# Shaping a minibinder for a bacterial 4Fe-4S protein

Our target is a bacterial 4Fe-4S dicluster domain-containing protein, possibly just one domain of it.

Target sequence: MAAFKERPTDLQNHDYPKITIFSDWCKRCGICVAFCPKKVLAMDQDRKVYVQSRENCIACHMCELRCPDFAINVEEGRTISATGEKGA

We begin with a helical minibinder of 90 residues: SMAMRALENFMFAVRNGLLDGHREETMRLLDDVFNASSDETRMRRASDFHVALFRTIFDMAKKKGYSKEDVFRLFREFARERYREYRANN

Structure prediction before any mutation:
């Protein structure tokens, strides 16, 4: 089931935002998960943040702006402009 | 705490000249964080403070030709030293 369907597009596609999480820096506050409008981020059983739905990311940057420890970084894809933030 | 992180990040932004036209406005938001009457309100205000802080920094950096990544590189370098201390406790 997992052999042929999902991996290459989601991880390497420059059209999707690249989301990097520095788990060792994360204080497990949950703010980025709570404020993600597209539920791209989730917490595991240890409250560590991970990316569950990268393709849903609209590059709003709220998680970066709200993280006081800079434990998350979002690099935009080339063509994402759903929020209008790209026009600035 | 979120409030102390907000203060540290504000002071770093001032030190690096990232708020020159907006220092007073940003300081007022930081004051509201420390004047919060409950832990829940304080956490919400600190989160909103970080949004306002980085919107200001990013807009000004963009006008000067710096990228979002340039701004985050500066803050990550600052935070790296805090992480060395924090890791001793976790």
């Amino acid at each position: 089931m997992a052999a042929f369907k999902e991996r290459p597009t989601d991880l390497q596609n420059h059209d999707y935002p690249k989301i990097t999480i520095f788990s060792d820096w994360c204080k497990r506050c949950g703010i980025c998960v709570a404020f993600c409008p597209k539920k791209v981020l989730a917490m595991d059983q240890d409250r560590k943040v991970y990316v569950q739905s990268r393709e849903n990311c609209i590059a709003c940057h709220m998680c970066e702006l709200r993280c006081p420890d800079f434990a998350i970084n979002v690099e935009e894809g080339r063509t994402i402009s759903a929020t209008g933030e790209k026009g600035a | 705490s979120m409030a102390m992180r907000a203060l540290e990040n504000f002071m770093f932004a001032v030190r690096n000249g990232l708020l020159d036209g907006h220092r007073e406005e940003t300081m007022r938001l930081l004051d509201d964080v420390f004047n919060a009457s409950s832990d829940e309100t304080r956490m919400r205000r600190a989160s909103d403070f970080h949004v306002a802080l980085f919107r200001t920094i990013f807009d000004m950096a963009k006008k000067k030709g710096y990228s979002k990544e340039d701004v985050f590189r500066l803050f990550r370098e600052f935070a790296r030293e805090r992480y060395r201390e924090y890791r001793a406790n976790n």

The site on the target combines helical residues, including I31, M62, E64, L65 and R66, with loops carrying W25, K27, P68, D69 and F70. The binder meets it with helices 1, 3 and 4.

Every structure here is a prediction, and every binding outcome is computed from those structures rather than measured. In each round, a script mutates the current lead, the best design so far, and we compare the two. Mutated positions always belong to the binder.

## 1. Positions 59 and 83

We change D to K at position 59, which has no steady target contact, and Y to D at position 83, which rests against the target's W25. Together they are predicted to boost binding, giving us a new lead.

K59 stays out of contact, while D83 forms a salt bridge with the target's K27, despite sitting near the like-charged D69. That bridge may explain the gain, though neither mutation is tested alone.

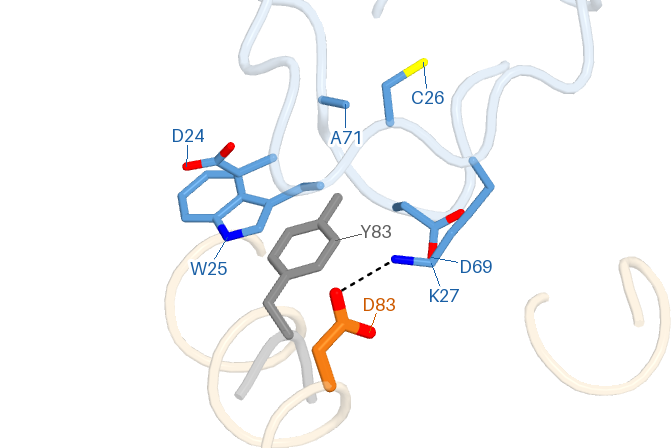
Y to D at position 83 near W25, K27 and D69, with the old side chain gray, the new one orange and target residues blue. These views use one predicted model apiece and draw its polar contacts as dashes; some don't hold up in repeat predictions, and the text doesn't count them.

## 2. Positions 9, 50 and 82

Next come N to E at position 9, H to W at 50 and R to A at 82. N9 and R82 hydrogen-bond to the target's P68 backbone, and H50 lies against that proline. N9 also touches F70, while R82 pairs with D69.

Computed binding goes down sharply, and the model cannot place the binder reliably. Removing a positive charge and adding a negative one near D69 may be costly.

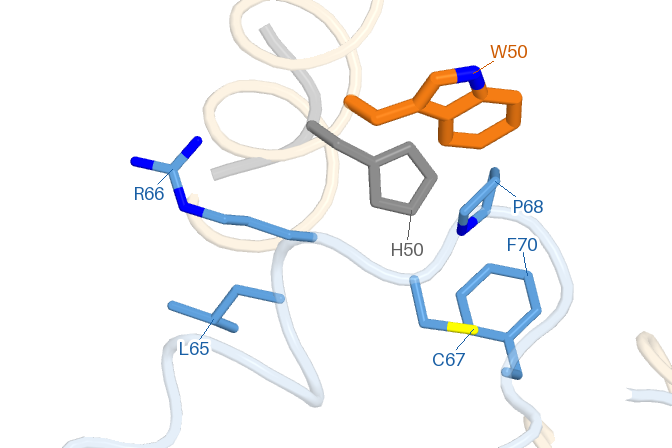
H to W at position 50, overlaid on the earlier pose, with target residues L65 through P68 and F70.

## 3. Positions 54, 58 and 80

Now take F to D at position 54, F to N at 58 and R to A at 80. Both phenylalanines cover the target's L65, F54 also meets F70, and R80 leans on W25.

Predicted affinity is much lower, with no dependable binding arrangement. Small polar side chains probably make poor covers for this greasy patch.

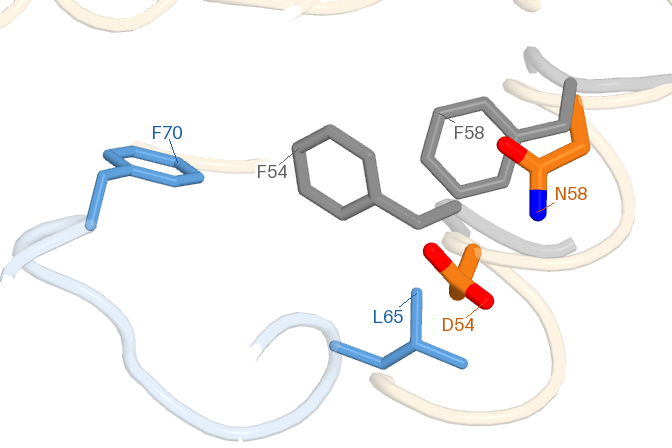
F to D at position 54 and F to N at 58, overlaid on the earlier pose, beside the target's L65 and F70.

## 4. Positions 79, 80 and 82

On helix 4, we try A to S at position 79, R to H at 80 and R to W at 82. The original residues contact the target's F70, W25 and P68–D69, respectively.

This set is expected to reduce affinity, and the pose becomes uncertain. Tryptophan cannot form a salt bridge with D69, which is one possible cause.

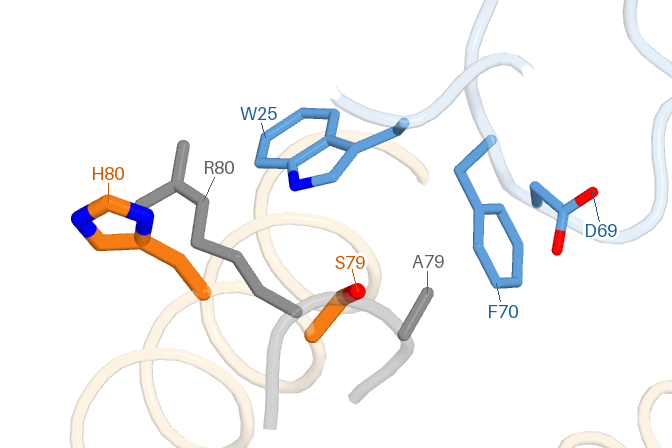
R to H at position 80 and A to S at 79, with the target's W25, D69 and F70.

## 5. Positions 9, 72 and 75

The mutations are N to L at position 9, F to L at 72 and F to K at 75. N9 bonds to the target's P68 backbone and, like F75, touches F70; F72 sits against E64 and L65.

They are predicted to diminish binding greatly, leaving no trustworthy pose. Leucine's side chain cannot hydrogen-bond, and lysine brings charge to a nonpolar contact, so either could contribute.

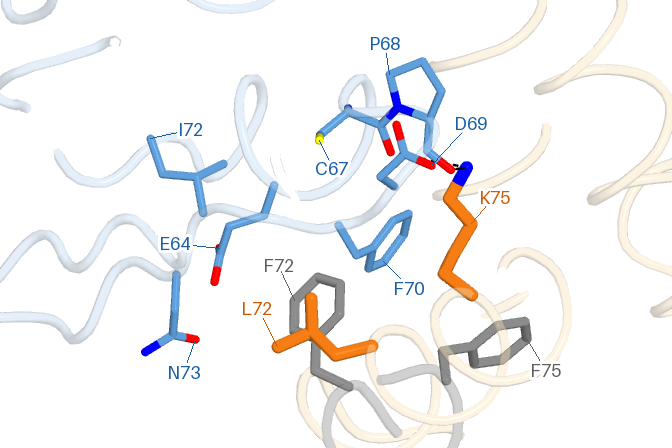
F to K at position 75 and F to L at 72, near target residues including E64, P68 and F70.

## 6. Positions 5, 48 and 50

Consider R to T at position 5, D to Y at 48 and H to W at 50. R5 and D48 form salt bridges with the target's D69 and R66, respectively, and H50 touches P68.

Computed binding goes far down, and the binder's placement is unresolved. Giving up those charge pairs is a plausible cause, as is tryptophan's bulk.

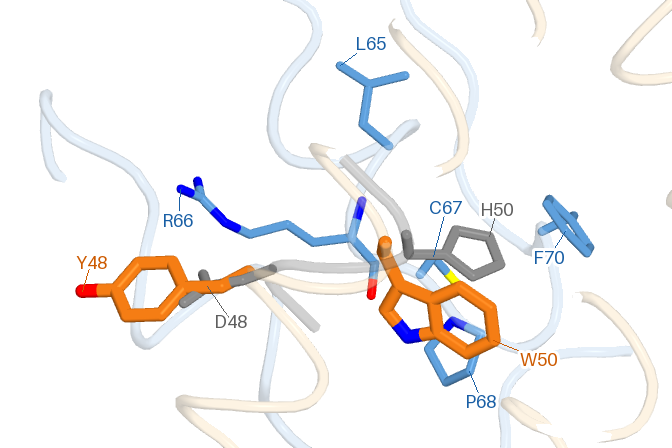
H to W at position 50 and D to Y at 48, with the target's L65, R66, P68 and F70.

## 7. Positions 5, 9 and 50

Here we have R to Q at position 5, N to D at 9 and H to E at 50. All three old residues contact the target's P68, with R5 also bridging to D69.

Predicted affinity is again much lower, without a reliable pose. This face of the binder becomes more negative, which probably suits the acidic D69 poorly.

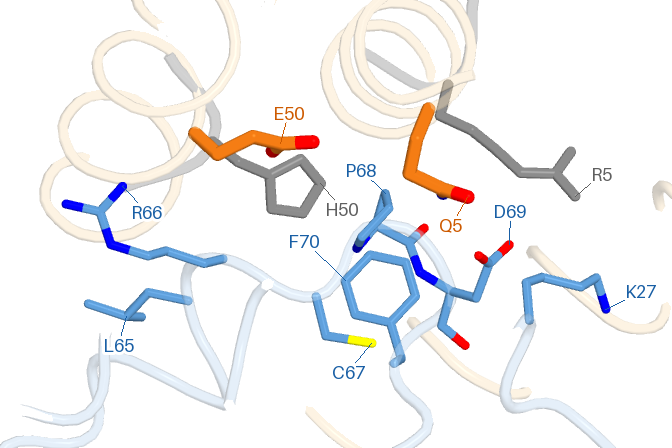
R to Q at position 5 and H to E at 50, overlaid on the earlier pose, near the target's K27, P68 and D69.

## 8. Positions 50 and 54

We pair H to R at position 50, beside the target's P68, with F to Q at 54, against L65 and F70.

The pair is expected to reduce affinity, so the round 1 design remains the current lead. The new contacts are uncertain, but arginine may be repelled by the target's R66, and glutamine offers less hydrophobic surface.

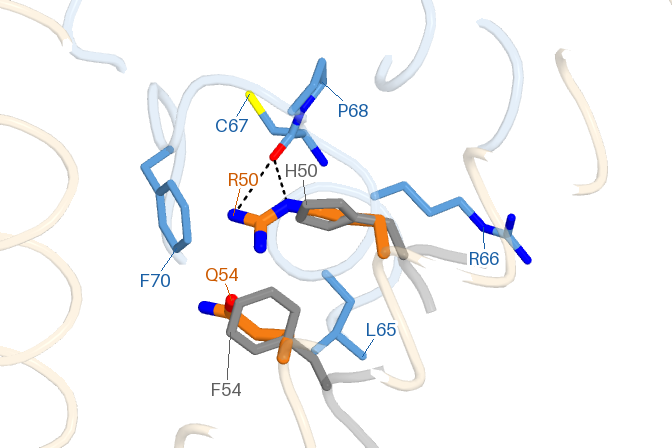
H to R at position 50 and F to Q at 54, with the target's L65, R66, P68 and F70.

## 9. Position 72

Now a single mutation: F to V at position 72, where the ring touches the target's E64 and L65. Computed binding is essentially unchanged, and we keep the current lead.

V72 meets F70 instead. The binder's F58 and R76 also gain contact with F70, while N9 and A79 lose it. These shifts may cancel out, suggesting that a ring is dispensable here.

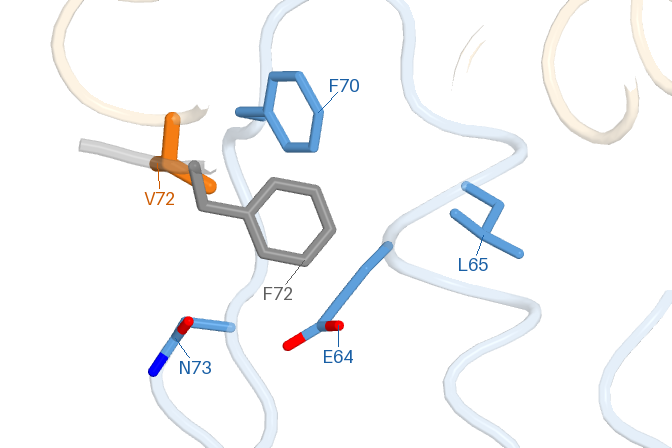
F to V at position 72, with the target's E64, L65, F70 and N73.

## 10. Position 72

What about F to Y at position 72, starting from the same ring against E64 and L65? Predicted affinity is higher, and this becomes the current lead.

Y72 touches the target's F70 and hydrogen-bonds to the E64 backbone. Elsewhere, the binder's H50 reaches R66, and R76 gains hydrogen bonds to W25 and F70. The added hydroxyl may help seat helix 4, something neither phenylalanine nor valine can offer.

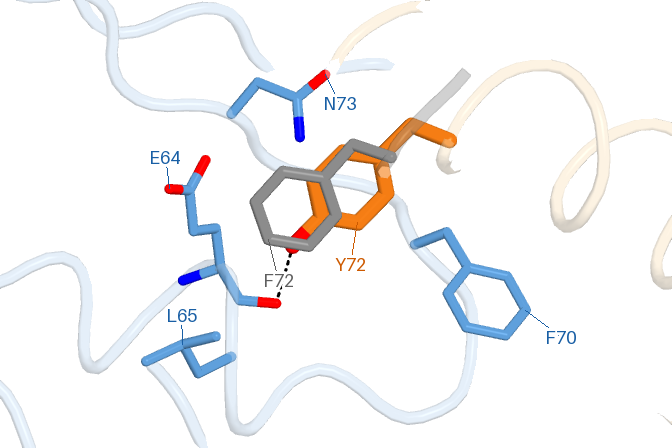
F to Y at position 72, with the target's E64, L65, F70 and N73.

## 11. Positions 58 and 76

We change F to H at position 58, against the target's L65, and R to L at 76. R76 lies along F22 and W25 and hydrogen-bonds with W25, F70 and N73.

These mutations are predicted to diminish binding severely, and no convincing pose emerges. Leucine lacks arginine's reach and polar tip, while histidine may be too polar for L65.

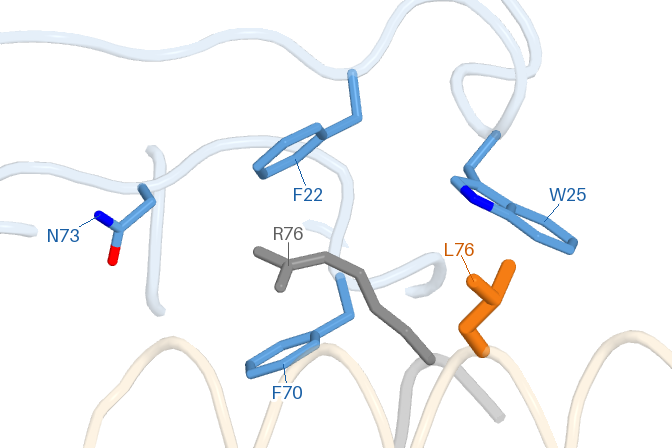
R to L at position 76, with the target's F22, W25, F70 and N73.

## 12. Positions 52, 54 and 55

Along helix 3, we make A to E at position 52, F to M at 54 and R to L at 55. A52 has no steady target contact, F54 now touches F70, and R55 only grazes M62 and L65. Computed binding goes up, and we carry all three forward.

E52 makes no lasting contact, M54 keeps F70, and L55 settles against L65. The binder's H50 trades R66 for F70 and a hydrogen bond to the L65 backbone, while Y72 loses its bond to E64. Better hydrophobic fit may be responsible, but we cannot apportion the credit.

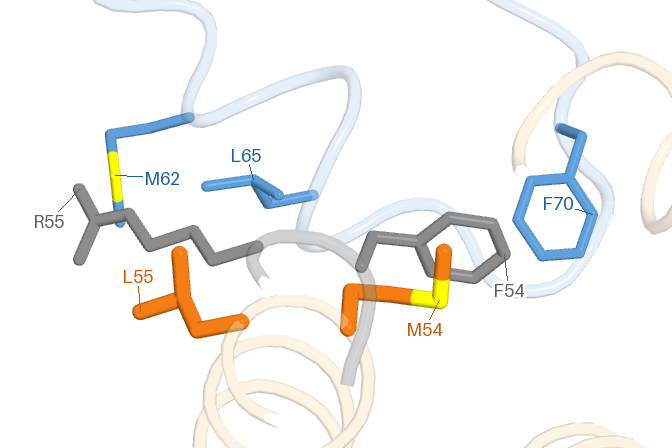
F to M at position 54 and R to L at 55, with the target's M62, L65 and F70.

## 13. Positions 11, 44 and 60

This round brings M to R at position 11, R to Y at 44 and M to K at 60. Neither methionine steadily contacts the target, and R44 just brushes its F35. The combination is expected to enhance affinity and becomes the current lead.

Y44 lies against I31 and F35, a natural setting for an aromatic ring. That may drive the gain, although R11 and K60 could help without direct contact.

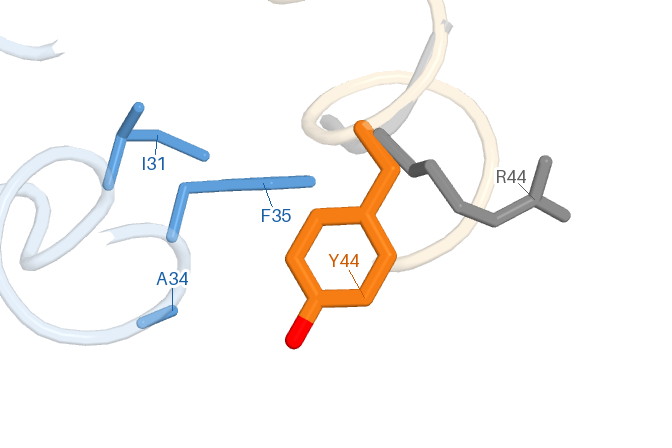
R to Y at position 44, with the target's I31, A34 and F35.

## 14. Positions 9 and 75

We try N to Q at position 9 and F to L at 75. Both old residues touch the target's F70, and N9 bonds to the P68 backbone. Predicted affinity is far lower.

Q9 keeps the hydrogen bond but loses F70, which L75 still touches. The binder's H50 gains contacts, yet M2 leaves P68, R5 stops lying against D69, and Y44 leaves I31. The longer glutamine may displace helix 1, though L75 could share the blame.

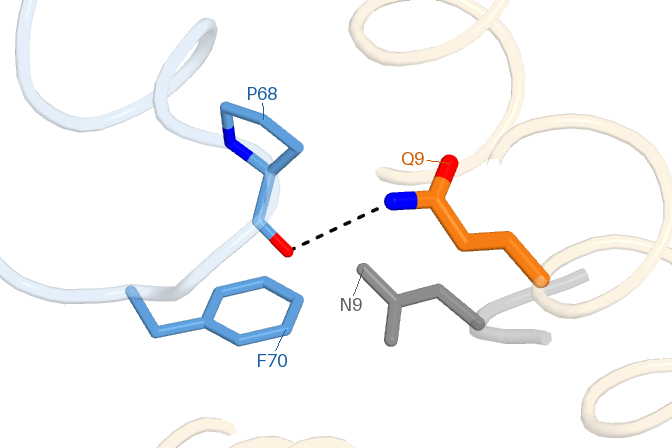
N to Q at position 9, with the target's P68 and F70.

## 15. Position 9

Take N to Y at position 9 alone, replacing that same partner of P68 and F70. Computed binding goes down steeply.

Y9 preserves both interactions, so its own contacts don't explain the drop. However, the binder's R5 no longer nestles against K27, P68 and D69. Perhaps the larger side chain nudges helix 1 away. Every replacement tried here, including the similarly sized aspartate and leucine in mixed sets, accompanies a large predicted loss, suggesting that both size and chemistry matter.

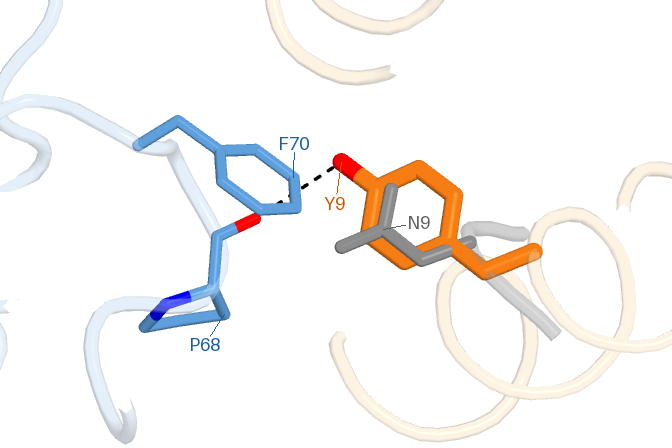
N to Y at position 9, with the target's P68 and F70.

## 16. Position 58

We change F to W at position 58, where the ring rests on the target's L65. This is predicted to diminish binding, and the current lead stands.

W58 has no steady target contact. The larger ring probably fits this spot poorly, so being hydrophobic seems insufficient.

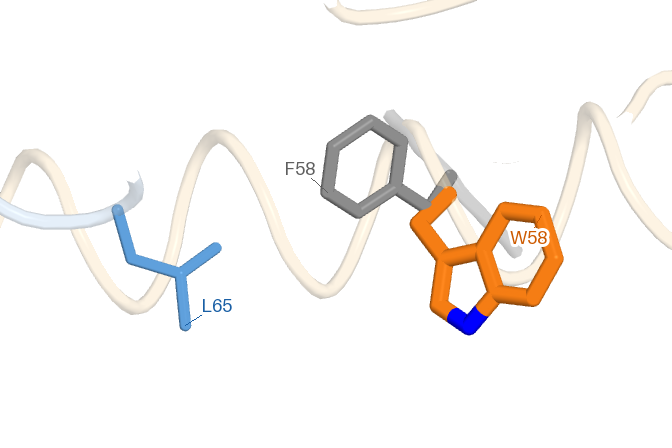
F to W at position 58, beside the target's L65.

## What this target wants

The best design comes from round 13 and includes the mutations from rounds 1, 10 and 12. Its interface is confidently modelled, and its predicted affinity is far higher than at the start.

Final sequence: SMAMRALENFRFAVRNGLLDGHREETMRLLDDVFNASSDETRMYRASDFHVELMLTIFKKAKKKGYSKEDVYRLFREFARERDREYRANN

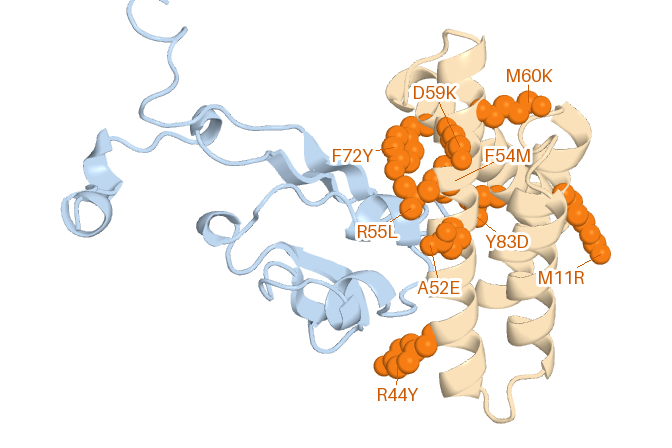
The final complex, with the target pale blue, the binder pale orange and side chains that differ from the start as orange spheres.

The predictions favor fitted, largely nonpolar cover for the target's exposed hydrophobic residues. The binder's V51, L55 and F58 meet L65; M54, Y72 and F75 surround F70; and M2, M43 and Y44 cover I31, with Y44 extending to F35.

Around that core, they favor complementary charges: binder R5 and R82 for the target's D69, D48 for R66, and D83 for K27. They also favor asparagine at position 9 and histidine at 50 for backbone hydrogen bonds, and arginines at 76 and 80 beside F70 and W25.

The clearest things to avoid, in these models, are tyrosine at position 9 and tryptophan at 58, each tested alone. Mixed sets also argue against polar replacements at 54, 58 and 75, and against removing the salt bridges to D69 and R66.